# Tuning a minibinder against an Aromatoleum PqqD family protein

The target is a PqqD family protein of the HPr-rel-A system from Aromatoleum, possibly a single domain of it.

Target sequence: MTLSVLHGRAFVFSPQWRDEGVSVLFDSNSGDYWLLSPLAREIVRHATEAGPADASAMIRHVGTQAVVLDGVDSGEATIRRVIDELVQLSILAHT

Starting minibinder, 82 residues: QRRVRVYLGDNSAEIEFDDGRRIHFVGLSEAIRELKALIALAFEGGDPSVEALIKALDRVVAQSKSPTLKRIAQELKRRLSQ

This is the structural model for those sequences.
């Protein structure tokens, strides 16, 4: 099962990509904002940069990166929950 | 005065501006539960206005021990002040 950024989004990320706290994601097409945890930010970043990716590979990669991002809860269940939230909000899509 | 509508679910929240734009939250369910309680307390004594919500968020910034909740409150204040 693959995941990708939903086609048609015009995301603008806050300059807080490297911050350890809450990040802001803006969609200029809808005018909506999303406040993201550090884990959610990393998932969106990876999906944006890597393109369509296998969900299991993404979970493994993000789990490794989240440990490097110091102290973020990065258990597999937590990552899957955040992915599910991103899919429900139409930020990511199963392809 | 500018108004907002706050939608609170079990593990979620949305804030809707009067022009229909919305603020959503991802991966922040624990902070949202705490935020819900603080917002509900702020509305006990008054009108659900932008000013009342900003005052409640000021209390969060001043009183919360959660860095995440403080940052959420700060970002919400910025958007409400525009």
């Amino acid at each position: 099962m693959t995941l990708s950024v939903l086609h048609g989004r015009a995301f603008v990320f806050s300059p807080q990509w490297r911050d350890e706290g809450v990040s802001v994601l803006f969609d200029s097409n809808s005018g909506d904002y999303w406040l993201l945890s550090p884990l959610a930010r990393e998932i969106v970043r990876h999906a944006t940069e890597a393109g369509p990716a296998d969900a299991s590979a993404m979970i493994r990669h993000v789990g490794t990166q989240a440990v490097v991002l110091d102290g973020v809860d990065s258990g597999e269940a937590t990552i899957r929950r955040v992915i599910d939230e991103l899919v429900q909000l139409s930020i990511l899509a199963h392809t | 005065q500018r108004r907002v509508r706050v939608y609170l679910g079990d593990n979620s929240a949305e804030i809707e501006f009067d022009d229909g734009r919305r603020i959503h939250f991802v991966g922040l369910s624990e902070a949202i539960r705490e935020l819900k309680a603080l917002i509900a307390l702020a509305f006990e004594g008054g009108d659900p206005s932008v000013e009342a919500l900003i005052k409640a968020l000021d209390r969060v910034v001043a009183q919360s021990k959660s860095p995440t909740l403080k940052r959420i409150a700060q970002e919400l204040k910025r958007r409400l002040s525009q």

The site centers on target strand G31 to L36, which pairs with the binder's third strand, and includes nearby helical residues such as A40, E85 and L86. All structures and outcomes here are computed rather than measured, with each effect judged by comparing modelled interfaces. Each variant is built on the template, the best design so far.

## V26->W

Binder V26, on strand 3, makes backbone hydrogen bonds with target L35 and S37 and rests against L36, A40 and L86. What does tryptophan do here?

Prediction: The mutation is expected to reduce affinity sharply. No reliable binding pose emerges, perhaps because the indole is too large for this hydrophobic spot.

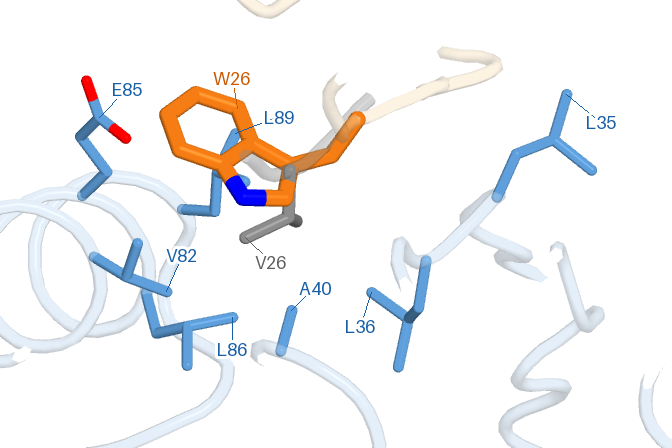
V26->W, with the old side chain gray, the new one orange and target residues, including L36, A40 and L86, blue. Dashes in these pictures mark polar contacts in a single prediction; the text goes by what most predictions agree on, which may be fewer bonds.

## L28->Q

Binder L28, in the loop after strand 3, touches target L35, L36 and S37. How does glutamine compare?

Prediction: A large reduction in affinity is expected. The binder's placement becomes uncertain, suggesting that a polar amide is a poor partner for these leucines.

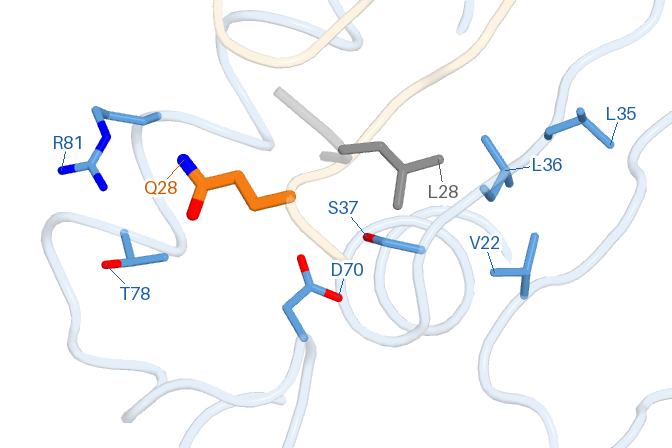
L28->Q beside target L35, L36 and S37.

## L28->E

What if that same binder leucine, lying against target L35, L36 and S37, becomes glutamate?

Prediction: This too is expected to reduce affinity greatly, again without a dependable pose. Burying a charge against nonpolar side chains is probably costly.

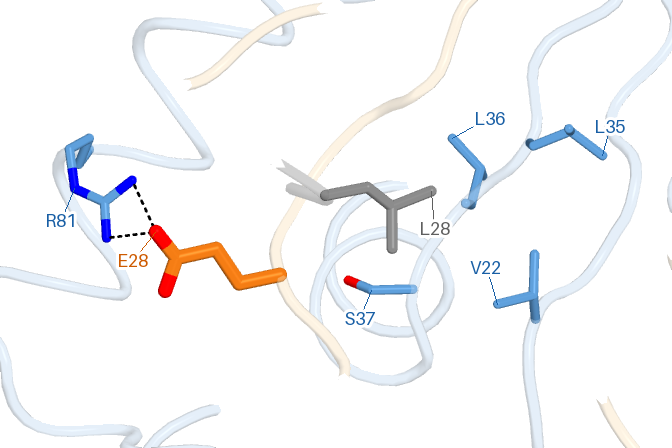
L28->E near target L35, L36 and S37.

## H24->G

On strand 3, binder H24 hydrogen-bonds to target D32, touches W34 and pairs with the backbone of Y33 and L35. What follows from switching to glycine?

Prediction: The mutation is expected to enhance affinity greatly, and this variant becomes the template. Backbone pairing survives, binder E14 reaches target W34 and L89, and binder N11 takes over from G27 in bonding to target E85. Removing the ring may let the partners settle together more comfortably.

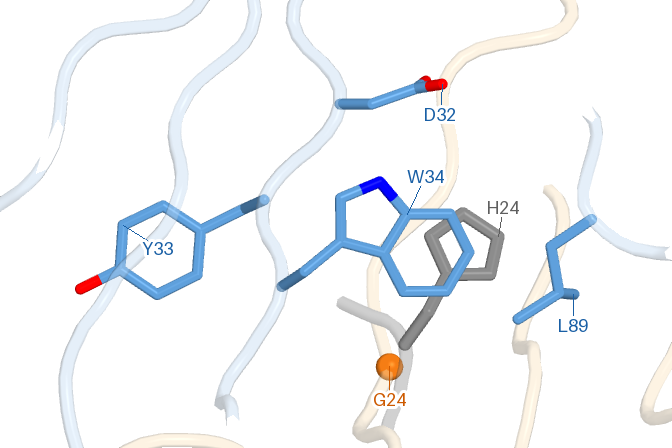
H24->G with target D32, Y33, W34 and L89.

## V26->I

Binder V26 sits against target L36, A40 and L86. What does isoleucine's extra carbon do?

Prediction: Expected affinity is about the same, so valine stays. I26 adds contacts with target W34 and L89, so a small extension seems to fit without bringing a benefit.

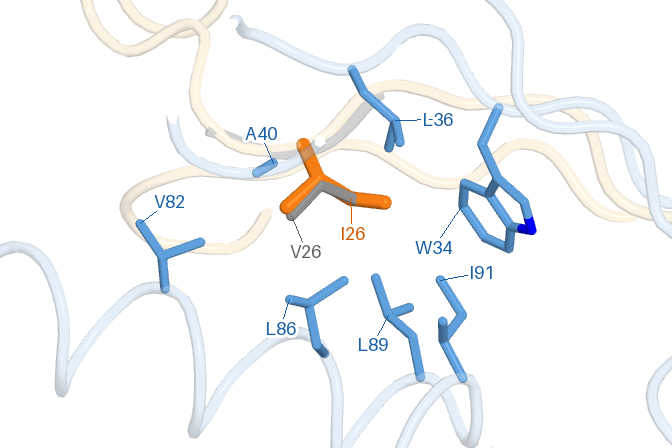
V26->I among target W34, L36, A40, L86 and L89.

## N11->V

Binder loop residue N11 touches target E85 and makes a backbone hydrogen bond to it. How does valine fare?

Prediction: Little change in affinity is expected, and the template stands. V11 adds contacts with target R81 and V82 and keeps the backbone bond, which presumably needs no particular side chain.

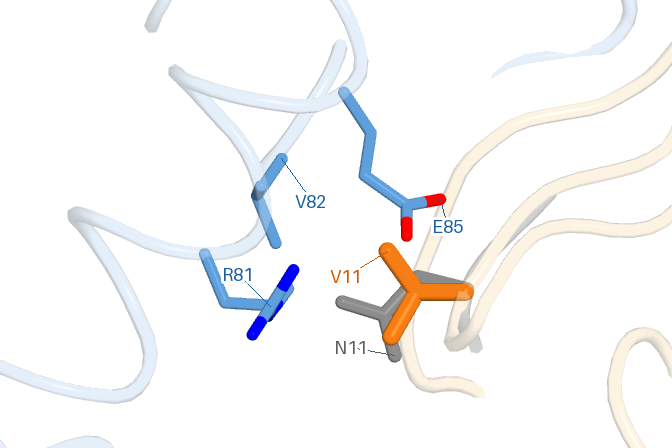
N11->V beside target R81, V82 and E85.

## R22->P

Binder R22, on strand 3, forms a salt bridge with target D32, lies against W34 and bonds to the backbones of Y33 and L89. What happens with proline?

Prediction: Affinity is expected to fall steeply, and no trustworthy pose remains. Proline lacks both the charge and a backbone NH, so it likely disrupts strand pairing as well as the bridge.

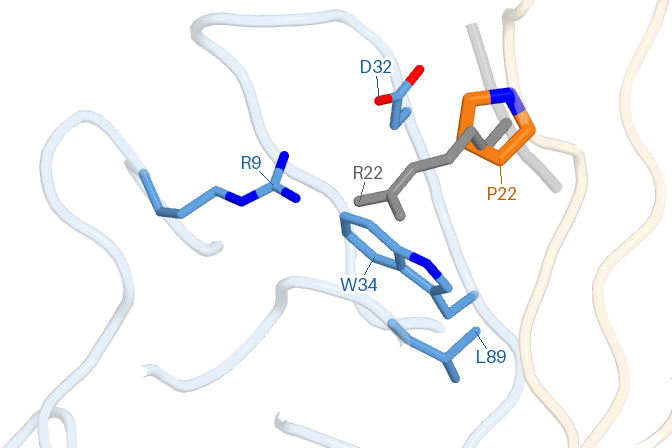
R22->P with target R9, D32, W34 and L89.

## R71->I

On helix 3, binder R71 touches target W17 and forms a salt bridge with E20. What is the effect of isoleucine?

Prediction: It is expected to enhance affinity and joins the template. I71 keeps the contact with target W17 but gives up the bridge, while binder L28 gains a backbone bond to target D70. The local contacts do not explain the gain, which may reflect adjustment elsewhere.

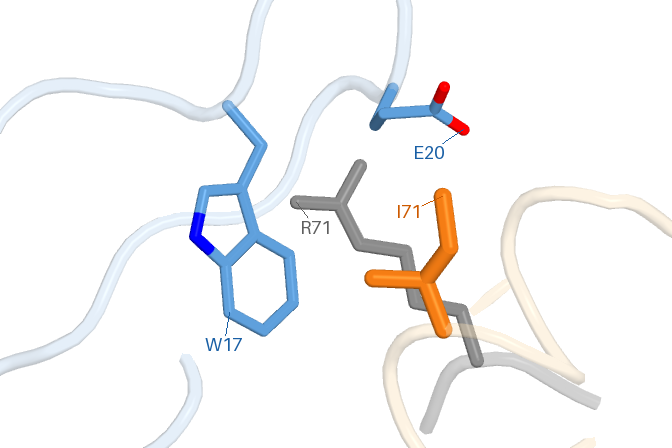
R71->I beside target W17 and E20.

## R22->F

Binder R22 engages target D32, W34 and L89, but also lies near the like-charged R9. How does uncharged phenylalanine compare?

Prediction: Greatly reduced affinity is expected. F22 retains the strand pairing but loses the salt bridge and the contacts with target W34 and L89, which apparently outweigh any relief from repulsion.

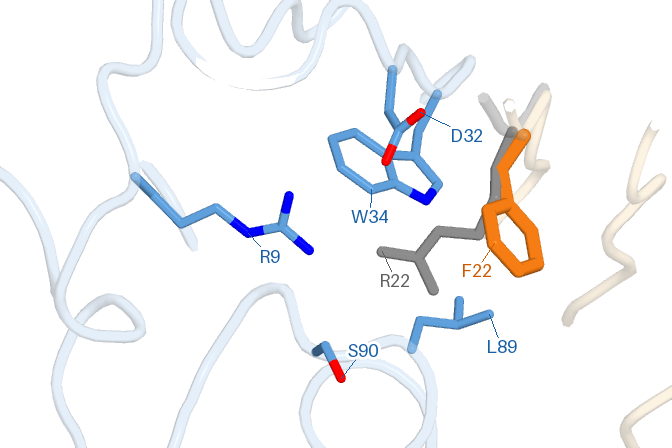
R22->F near target R9, D32, W34 and L89.

## D10->E

Binder loop residue D10 now forms a salt bridge with target R81 and a backbone bond to E85. Does a longer acid matter?

Prediction: Affinity is expected to hold steady, and aspartate stays. E10 preserves both interactions, so either length seems to serve.

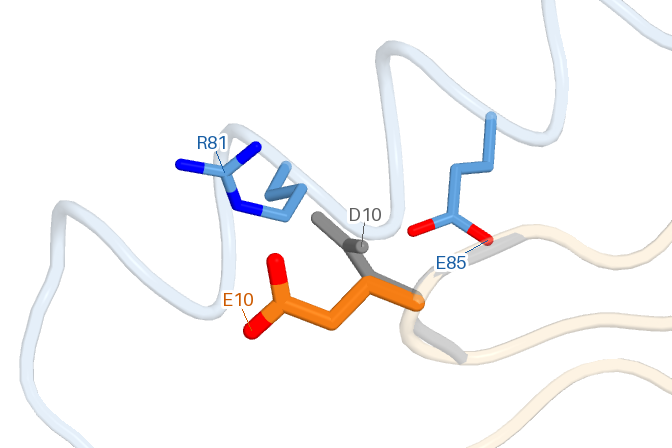
D10->E with target R81 and E85.

## A13->D + F25->H + L28->A + A31->K

Binder A13 (strand 2) and A31 (helix 1) only graze target W34 and V22, respectively. Binder F25 (strand 3) meets target L35, and binder L28 now nestles among target D70, V72, T78 and V82. What do these four mutations do together?

Prediction: They are expected to reduce affinity severely. The pose shifts: binder H25, A28 and K31 all touch target L35, K31 bridges to target E20, and binder D13 has no stable partner. Losing the leucine's packing may contribute, but no single mutation can be blamed.

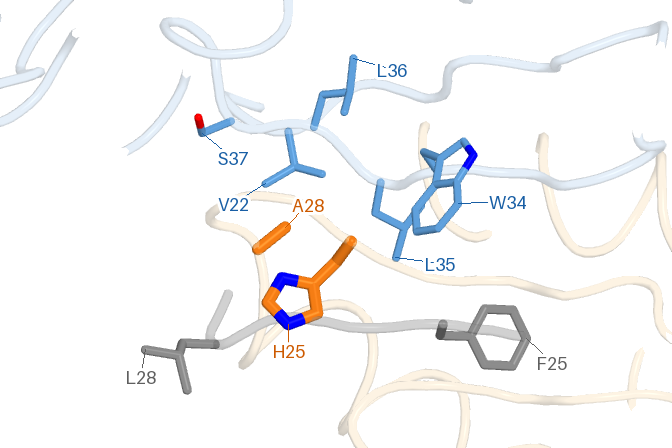
L28->A + F25->H near target V22, W34 and L35, with the old binder laid onto the new pose.

## R22->Q

Binder R22 bridges to target D32, rests on W34 and bonds to L89. What does glutamine make of this position?

Prediction: Lower affinity is expected. Q22 keeps the strand pairing and the contact with target W34, but loses the bridge and the L89 bond. Retaining W34 may be why it costs less than phenylalanine.

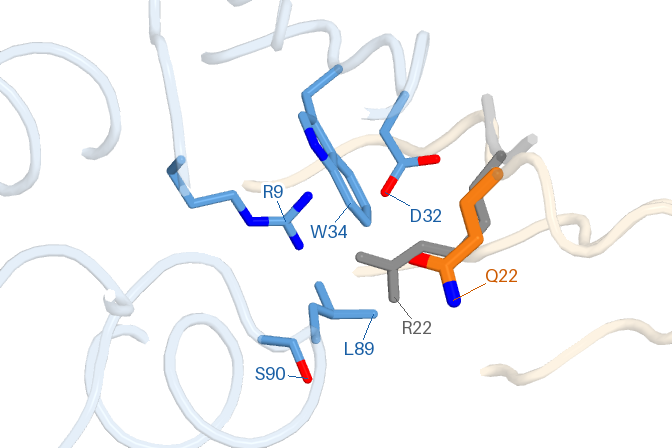
R22->Q beside target D32, W34 and L89.

## E14->M + R22->Y + L28->Y + I71->N

Binder E14 (strand 2) touches target L89, and binder R22 bridges to target D32. Binder L28 contacts target D70, V72, T78 and V82, while binder I71 meets target W17. How does this combination fare?

Prediction: A steep drop in affinity is expected. Binder M14 and Y28 keep their partners, Y22 loses the salt bridge, and N71 only brushes target W17. Earlier variants make the loss of arginine a plausible cause, though it is not isolated here.

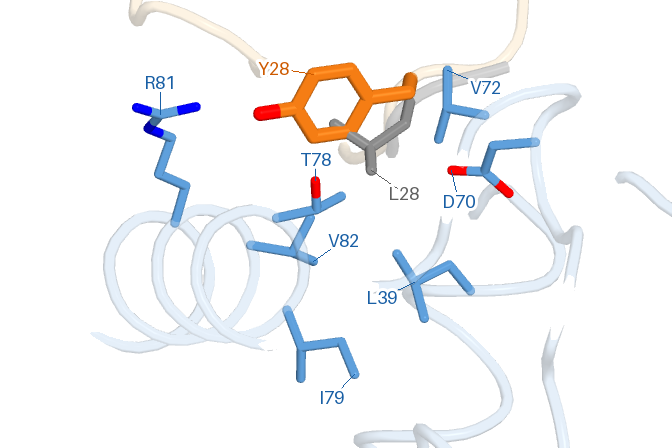
L28->Y among target D70, V72, T78 and V82.

## S29->L

Binder loop residue S29 touches target D70 and makes a backbone bond to it. What changes with leucine?

Prediction: The mutation is expected to reduce affinity. Binder L29 finds no lasting contact, and its neighbor L28 also lets go of target D70. A small polar residue probably helps seat this loop.

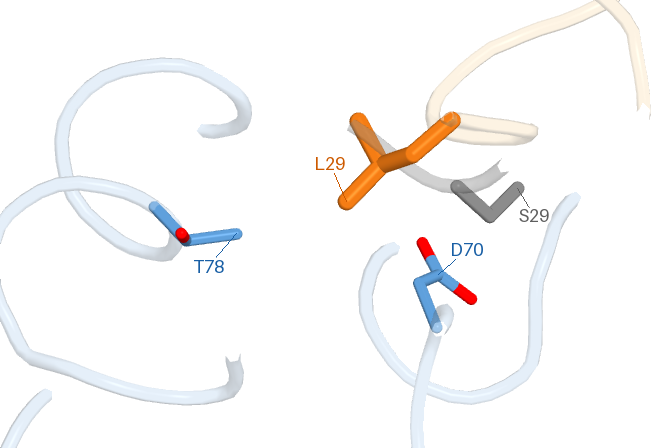
S29->L near target D70 and T78, with the old binder laid onto the new pose.

## N11->Y + V26->I + I71->R + R79->L

Binder N11 contacts target V82 and E85, and binder V26 meets target L36, A40 and L86. On helix 3, binder I71 and R79 touch target W17 and Y33, respectively. What is the joint effect of these mutations?

Prediction: Enhanced affinity is expected, and all four enter the template. Binder Y11 spreads across target T78, R81, V82 and E85, and binder I26 meets target V82, E85 and L86. Binder R71 regains its bridge to target E20, and binder L79 stays on target Y33. Broader coverage of the target helix may help, but the credit belongs to the set.

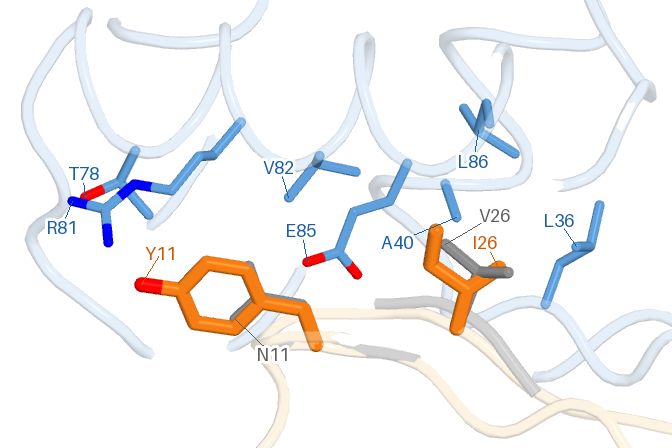
V26->I + N11->Y with target T78, R81, V82, E85 and L86.

## E14->K

Binder E14 lies against target W34 and L89. What does reversing its charge do?

Prediction: Affinity is expected to decline, so glutamate stays. K14 touches the same residues, so its contacts do not explain the loss, although nearby binder I26 changes its packing.

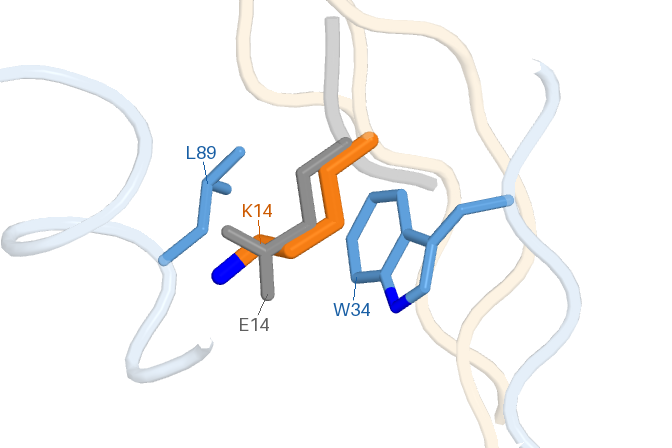
E14->K beside target W34 and L89.

## The final design and what this target wants

The best design carries N11->Y + H24->G + V26->I + R79->L, with position 71 back at arginine. Its interface is modelled with confidence, and its expected affinity is far above that of the start.

Final sequence: QRRVRVYLGDYSAEIEFDDGRRIGFIGLSEAIRELKALIALAFEGGDPSVEALIKALDRVVAQSKSPTLKRIAQELKRLLSQ

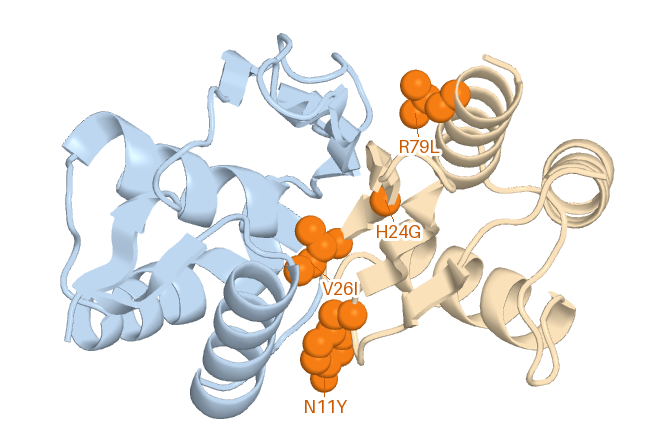
The final complex, with the target pale blue, the binder pale orange and side chains that differ from the start as orange spheres.

The predictions favor a binder strand whose positions 22, 24 and 26 pair with the backbone of target Y33, L35 and S37. They prefer arginine at 22 to bridge to target D32, glycine over histidine at 24, and valine or isoleucine at 26.

Around that strand, they favor binder leucine at 28 and serine at 29 near target D70, and glutamate over lysine at 14. Either acid at binder position 10 can pair with target R81. Binder Y11 and L79 are supported only as part of a combination, and position 71 touches target W17 as either isoleucine or arginine.

On the binder, the predictions argue against replacing R22, placing tryptophan at 26, putting glutamine or glutamate at 28, and enlarging S29 to leucine.